The starting design was a nanobody set against a glutaredoxin-like domain (DUF836) from the pseudomallei group, which it met mainly through CDR2 and CDR3.

Target: MSSAARFTLYGRGWCHLCDDMRDALAPVAAEFSAGVDYVDIDADPALVARYDEDVPVLLLDGIEVCRHRFDDARVREALARRAP

Starting nanobody: QVQLQESGGGLVQPGGSLRLSCAASGLTFSIYAFGWFRQAPGKEREFVAMISASGSRTDYADSVKGRFTISRDNGKNTVYLQMDSLKPEDTAVYYCAAINVLYYPFYSYDDFDSWGQGTQVTVSS

Folding the sequences together gives this model.
């Protein structure tokens, strides 16, 4: 009864790389029954200060996996390390 | 219900200036991104300018860069479009549009879902 894996994708609107990351992540997250929190950094000044030039940034369970472009190998490795 | 009401349109000579306002109500203003769009007779609606929910990011159509400035005042729940160096080709109905970035992160110009009624801008000698 372990918690499902949980991704956080920091991004913003008007951002092609963010859209590409979301689209690439969605089928992988579904394959592993992982949840995804999509967060627009522009709704929060602290997130803008942290990630403004860096989006998209992808985290799994709070730990960064990749940024700017989806890295399928790193994402799958991170998911595999999480599974018992 | 989100409601957007534009004002400030009118007739102006080439080279002149106008400032459009978009008063927003029925929303938590700070979590909305806003855009200005325009539609000339016989043409499709086109993007003019956008401002992010935080206000930290703006973008403009190439045809208006350097002449138009979008801004927002969260204290007045109002978005502005300052239009300088106006040209006859800027003649159009200008629409304010909005999108909730908490419910629709990663939006693009096709995703704006709240719209005002438009205000006419006419640039003519």
């Amino acid at each position: 009864m372990s918690s499902a894996a949980r991704f956080t994708l920091y991004g913003r609107g008007w951002c092609h790389l963010c859209d590409d990351m979301r689209d690439a992540l969605a089928p992988v997250a579904a394959e592993f029954s992982a949840g995804v929190d999509y967060v627009d950094i522009d709704a929060d000044p602290a997130l803008v200060a942290r990630y403004d030039e860096d989006v998209p940034v992808l985290l799994l369970d709070g730990i960064e996996v990749c940024r700017h472009r989806f890295d399928d190998a790193r994402v799958r490795e991170a998911l595999a390390r999480r599974a018992p | 219900q989100v409601q957007l009401q534009e004002s400030g349109g009118g007739l102006v000579q080439p080279g002149g200036s106008l400032r459009l306002s978009c008063a927003a109500s029925g929303l938590t203003f700070s979590i909305y991104a806003f855009g200005w769009f325009r539609q000339a007779p016989g043409k499709e609606r086109e993007f003019v300018a956008m401002i992010s929910a935080s206000g930290s990011r703006t973008d403009y159509a190439d045809s208006v860069k350097g002449r138009f400035t979008i801004s927002r005042d969260n204290g007045k729940n109002t978005v502005y479009l300052q239009m300088d160096s106006l040209k006859p080709e800027d003649t159009a109905v200008y629409y304010c549009a909005a999108i909730n970035v908490l419910y629709y992160p990663f939006y693009s110009y096709d995703d704006f879902d709240s719209w005002g009624q438009g205000t006419q801008v006419t640039v003519s000698s």

Residues are numbered sequentially along each chain, without an antibody numbering scheme. Every structure and outcome here was computed, and none was measured.

The target's loop residue W14 was surrounded by the binder's F47, M50, R57, D59, Y107 and Y109. CDR2 serines hydrogen-bonded to the target's D42. In CDR3, V101 and P105 lay against the target's strand residue D40, while F106 bridged the target's strands (L9, G11, Y38) and a helix (C18, R22).

## Position 109

The first variant changed Y to V at position 109, where the CDR3 tyrosine rested against the target's W14. It outperformed the starting design in silico and became the running best. Valine kept that contact, so a compact hydrophobic group seemed sufficient, though the contacts did not explain the gain.

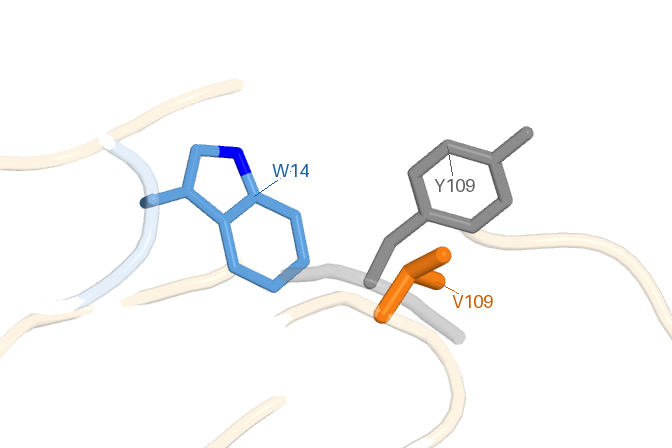
Y to V at position 109 beside W14, with the old side chain gray, the new one orange and target residues blue. Here and below, any dashes link polar atoms that lie close in one sampled model; a bond that most other predictions lack is treated as absent in the text.

## Position 52, aspartate

Next came S to D at position 52, a CDR2 residue touching the target's D42. This variant underperformed the running best in silico. The aspartate found no lasting partner, and the binder's A53 contact and S54 hydrogen bonds with D42 disappeared. Repulsion between the neighboring carboxylates was a likely cause.

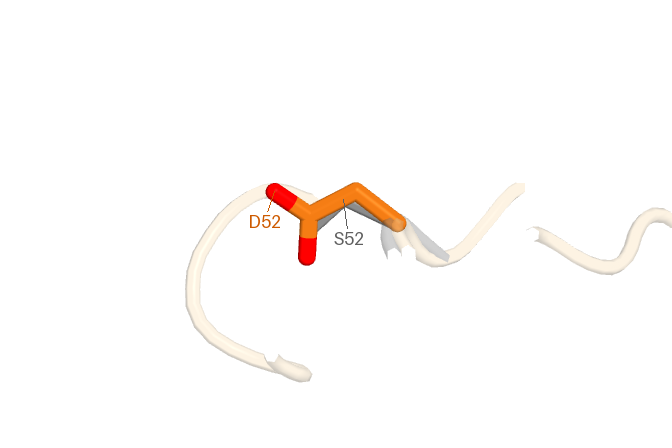
S to D at position 52, with no target residue near enough to draw.

## Position 52, tyrosine

The same serine beside the target's D42 was then enlarged, with S to Y at position 52. In silico, the variant underperformed by a wide margin. Tyrosine reached the target's R12, W14 and D42 and hydrogen-bonded to the backbone of G13 and W14, but the binder's P105 left D40. Both substitutions suggested that this spot suited a small, uncharged residue.

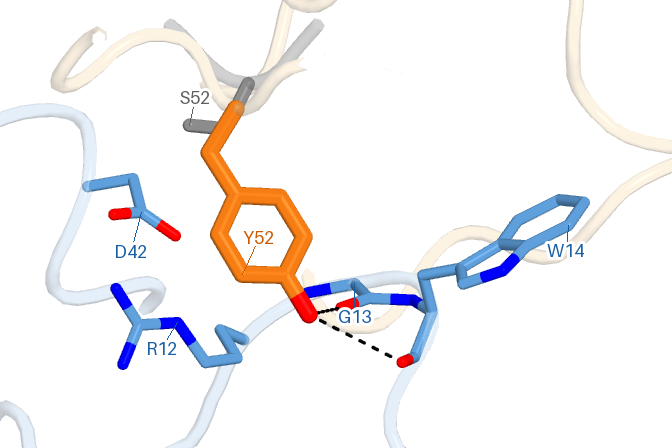
S to Y at position 52, with target residues R12, G13, W14 and D42.

## Position 105

The change P to M at position 105 replaced a CDR3 proline lying against the target's Y38 and D40. The variant badly underperformed the running best in silico, and no reliable binding arrangement emerged. Proline restricts the backbone, so it may have been holding the neighboring F106 in place.

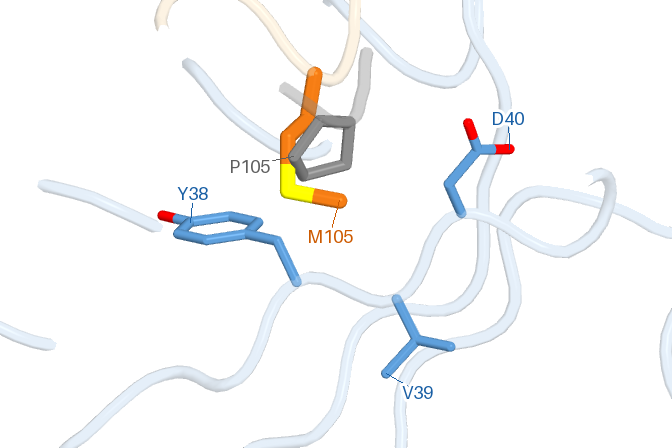
P to M at position 105, with target residues Y38, V39 and D40.

## Position 101, leucine

With V to L at position 101, a CDR3 side chain touching the target's D40 and A43 grew by one carbon. It underperformed in silico. Leucine kept those contacts and added D42, but the backbone hydrogen bond from the binder's S54 to D42 was lost. The longer side chain probably crowded CDR2.

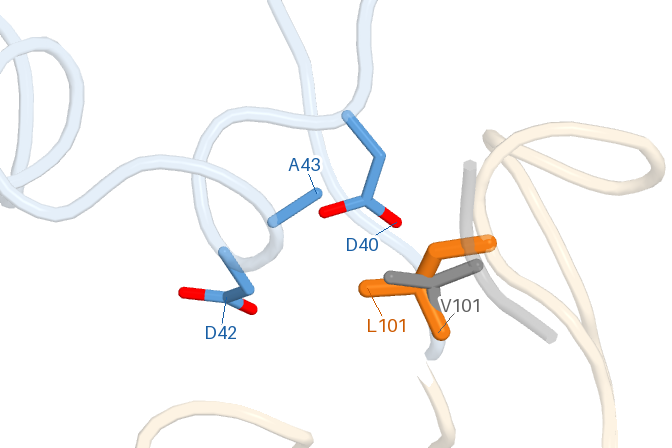
V to L at position 101, with target residues D40, D42 and A43.

## Position 108, phenylalanine

This variant changed S to F at position 108, where the CDR3 serine only grazed the target's W14. It performed about as well as the running best in silico and was not kept. The ring reached the target's W14, H16 and D19, and the binder shifted, bringing its Y104 to the target's R22. The binder's A53 contact and S54 hydrogen bonds with D42 were lost, perhaps cancelling the gains.

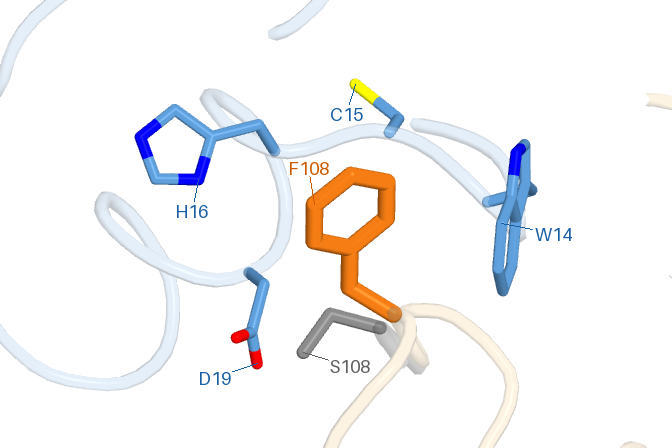
S to F at position 108, with target residues W14, C15, H16 and D19.

## Position 112

The CDR3 ring replaced by F to V at position 112 had leaned on the target's W14. The variant fell far short in silico, underperforming the running best, and could not be placed on the target with confidence. Valine may have been too short to reach W14 or to support the fold of CDR3.

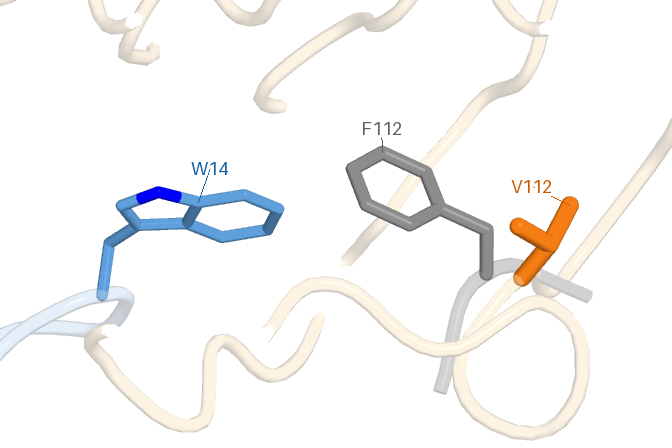
F to V at position 112, with the target's W14.

## Position 108, tyrosine

Another aromatic, S to Y at position 108, replaced the serine at the edge of the target's W14. The result was roughly a tie in silico, and serine stayed. Tyrosine touched the target's W14, C15 and H16, but the same CDR2 links to D42 gave way, and the binder's D111 neared the like-charged target D19. Both rings seemed to trade one patch for another.

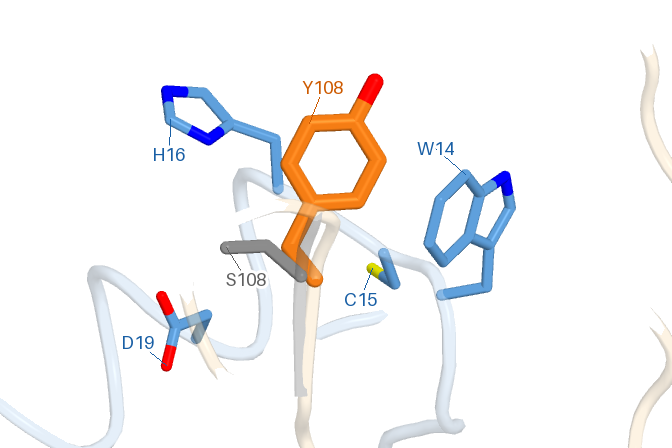
S to Y at position 108, with target residues W14, C15, H16 and D19.

## Positions 102 and 103

Two CDR3 changes came together: L to R at position 102 and Y to D at position 103. The leucine had touched the target's A43, while the tyrosine had no consistent contact. The pair outperformed the running best in silico and was carried forward.

R102 hydrogen-bonded to the backbone of A43, which the binder's I31 now touched too, and D103 stayed clear of the target. Polar residues may have suited this edge of the interface, but neither change could be credited alone.

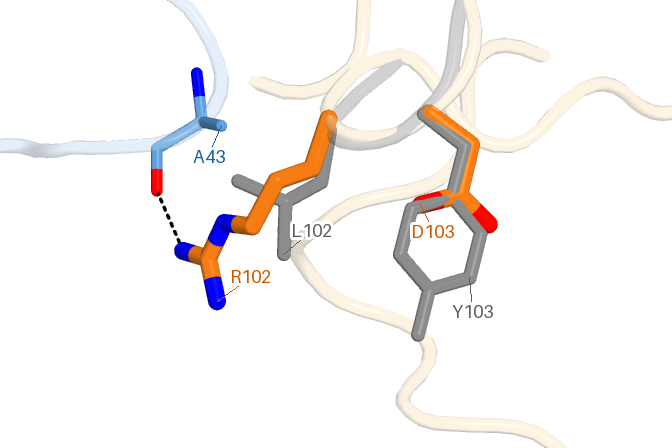
L to R at position 102 and Y to D at position 103, with the target's A43.

## Positions 54 and 102

This variant combined S to K at position 54 with R to W at position 102. The serine had made backbone and side-chain hydrogen bonds with the target's D42, and the arginine had bonded to the target's A43 backbone. Together the changes underperformed heavily in silico.

The binder moved, K54 merely brushed A43, and W102 made no lasting contact. The binder's I31, A53 and R57 also lost contacts. Removing neighboring polar anchors probably hurt, though each change's share was unknown.

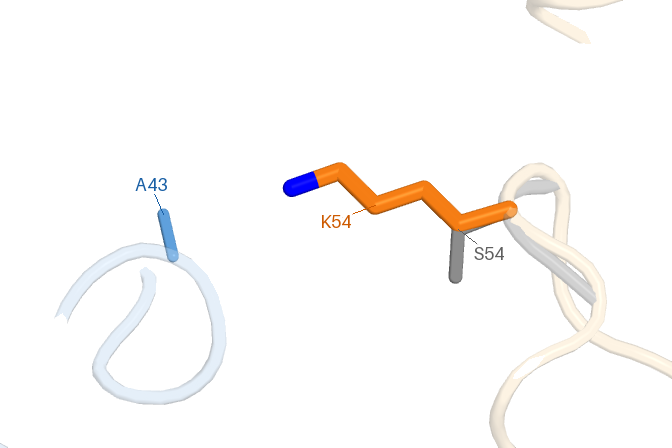
S to K at position 54, with the target's A43.

## Position 107, alanine

The change Y to A at position 107 removed a CDR3 ring from a residue that touched the target's G13 and W14 and shared a backbone hydrogen bond with W14. In silico it roughly matched the running best, which was retained. The backbone bond survived. The binder's F47 and D59 left W14, while F106 gained the target's Y10 and R12 and a backbone hydrogen bond to D40. The ring appeared dispensable.

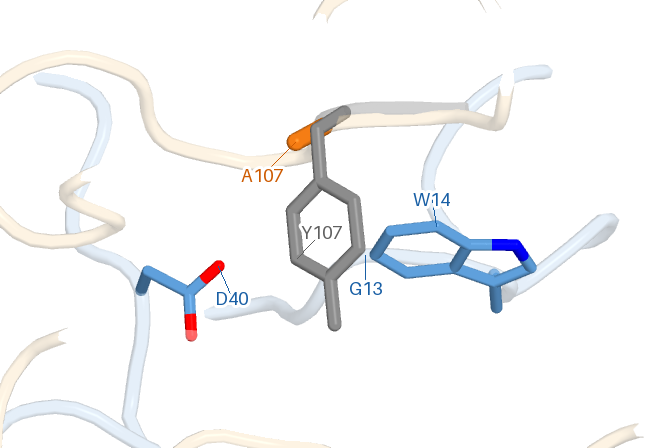
Y to A at position 107, with target residues G13, W14 and D40.

## Positions 54 and 59

Here S to K at position 54 was paired with D to P at position 59, replacing CDR2 residues hydrogen-bonded to the target's D42 and W14, respectively. The variant underperformed the running best by a long way in silico. K54 found no steady partner, and P59 touched W14 but could not hydrogen-bond to it. Lysine never formed a salt bridge with D42 in either pairing, though its effect was never isolated.

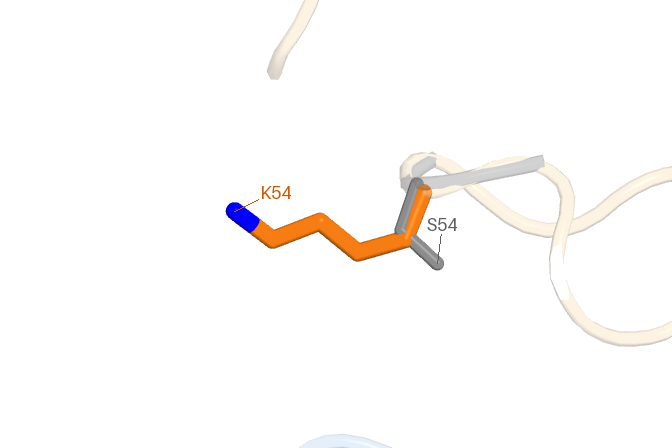
S to K at position 54, with no target residue close enough to show.

## Position 101, lysine

The change V to K at position 101 put a positive charge where valine touched the target's D40 and A43. It severely underperformed in silico, leaving no dependable model of the complex. As with leucine, length was a plausible problem, and the nearby acids evidently did not compensate.

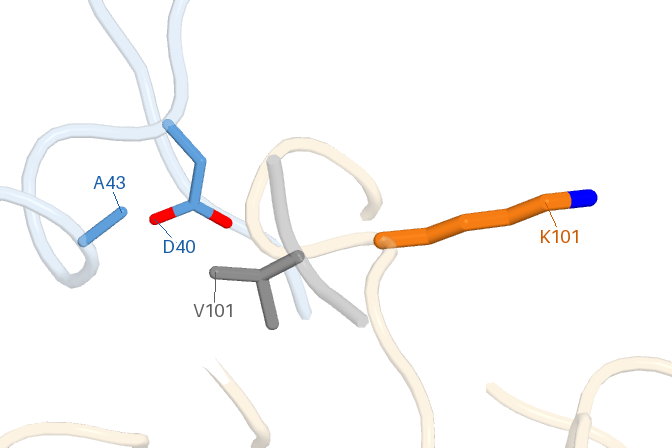
V to K at position 101, with target residues D40 and A43.

## Position 30

In CDR1, S to R at position 30 replaced a serine in only faint contact with the target's D42. Performance in silico was essentially unchanged, so the change was dropped. Arginine hydrogen-bonded to the target's A43 backbone, but such an exposed bond may offer little over one to water.

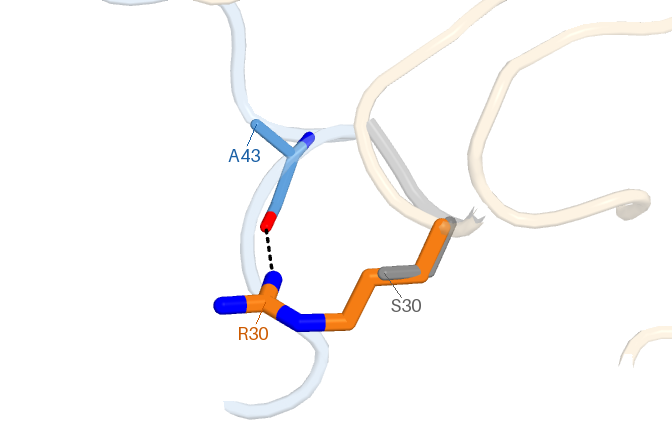
S to R at position 30, with the target's A43.

## Position 57

The CDR2 arginine replaced by R to K at position 57 had hydrogen-bonded to the target's W14 backbone and lain against the like-charged target R12. The variant came out level in silico, and arginine remained. Lysine touched W14 but left R12, and the binder's P105 gained a backbone hydrogen bond with the target's G13. Eased repulsion may have offset the lost bond to W14.

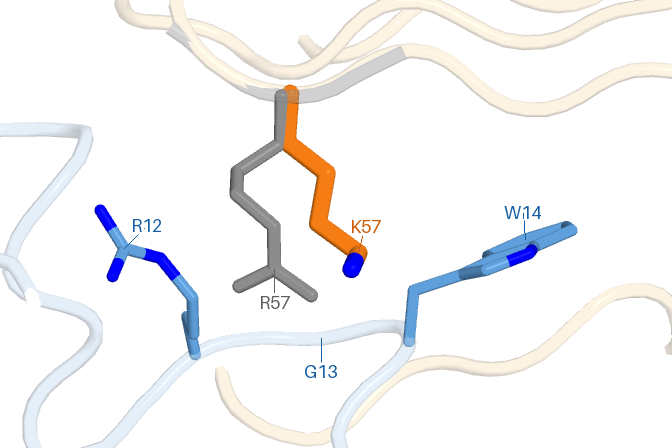
R to K at position 57, with target residues R12, G13 and W14.

## Position 107, proline

With Y to P at position 107, the tyrosine touching the target's G13 and W14 was replaced again. This variant outperformed the running best in silico and took its place.

Proline kept both contacts and the backbone hydrogen bond with W14, presumably through its carbonyl. As with alanine, the binder's F47 and D59 left W14, and F106 gained the target's R12 and a backbone bond to D40. Unlike alanine, proline stayed against G13, and the binder's S56 bonded to R12. Its compact ring may have stiffened the loop in a favorable shape.

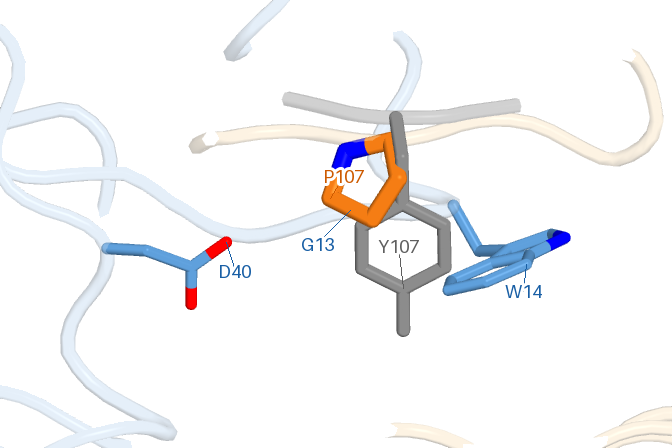
Y to P at position 107, with target residues G13, W14 and D40.

## Position 106, threonine

The change F to T at position 106 replaced a CDR3 ring nestled among the target's L9, Y10, G11, R12, R22, Y38 and D40. In silico the variant underperformed drastically, and its placement on the target was uncertain. Threonine was probably too small and polar to fill that space.

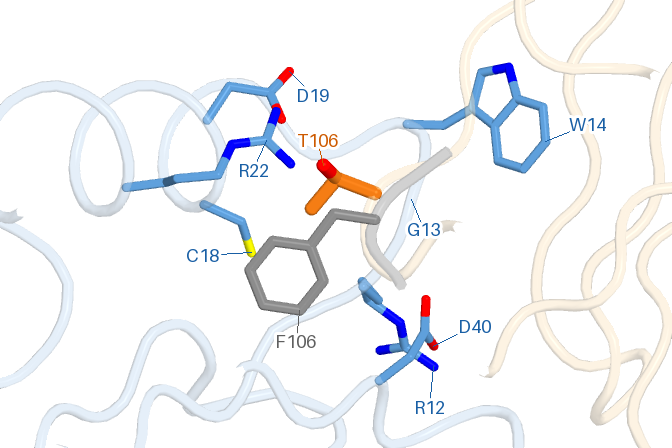
F to T at position 106, with target residues including R12, C18, R22 and D40.

## Position 106, arginine

A long side chain, F to R at position 106, was tried in the same site between the target's strands and helix. It too greatly underperformed in silico and gave no trustworthy complex. Arginine offered size without a nonpolar ring, and its charge may have been unwelcome near the target's R12 and R22.

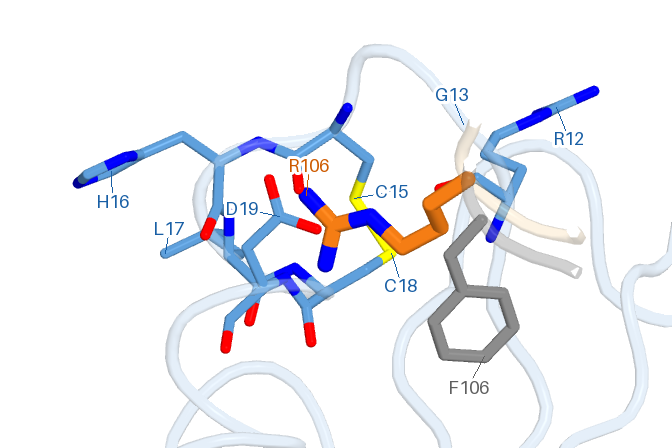
F to R at position 106, with target residues including R12, G13, C18 and D19.

## Position 107, arginine

The change P to R at position 107 replaced the proline resting on the target's G13 and W14. The variant underperformed the running best in silico by a large margin. Only the backbone hydrogen bond with W14 remained at this position, while the binder's S56 lost its bond to R12 and F106 stopped pressing against D40. Tyrosine had been tolerated, so charge or flexibility seemed a likelier cause than bulk.

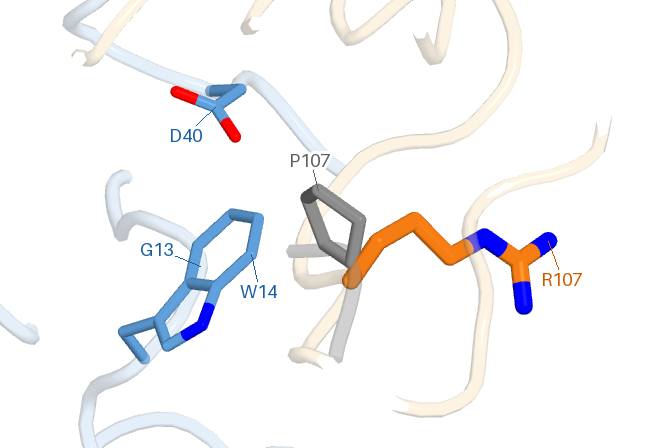
P to R at position 107, with target residues G13, W14 and D40.

## What the predictions favored

The overall best design carried R102, D103, P107 and V109. It far outperformed the starting design in silico, with a confidently predicted interface.

Final nanobody: QVQLQESGGGLVQPGGSLRLSCAASGLTFSIYAFGWFRQAPGKEREFVAMISASGSRTDYADSVKGRFTISRDNGKNTVYLQMDSLKPEDTAVYYCAAINVRDYPFPSVDDFDSWGQGTQVTVSS

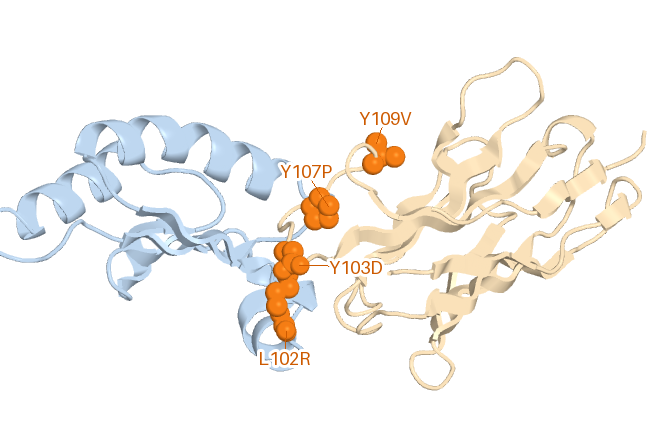
The final complex, with the target pale blue, the binder pale orange and side chains that differ from the start as orange spheres.

The predictions favored an aromatic ring at binder position 106, between the target's strands and helix, flanked by prolines at 105 and 107. Around the target's W14, they favored keeping the binder's F112 and the backbone hydrogen bond from position 107, while a compact valine served at 109. Near the target's D40, D42 and A43, short side chains fared best: valine at 101, serine at 52 and probably serine at 54. R102 and D103 were supported only as a pair.

The changes to avoid were an acid or a bulky ring at 52, longer side chains at 101, arginine at 107, and loss of the rings at 105, 106 or 112. Extra contacts from positions 30 and 108 brought no predicted benefit, and placing lysine near the target's acids never paid off. In these models, a close fit counted for more than added contacts or complementary charge.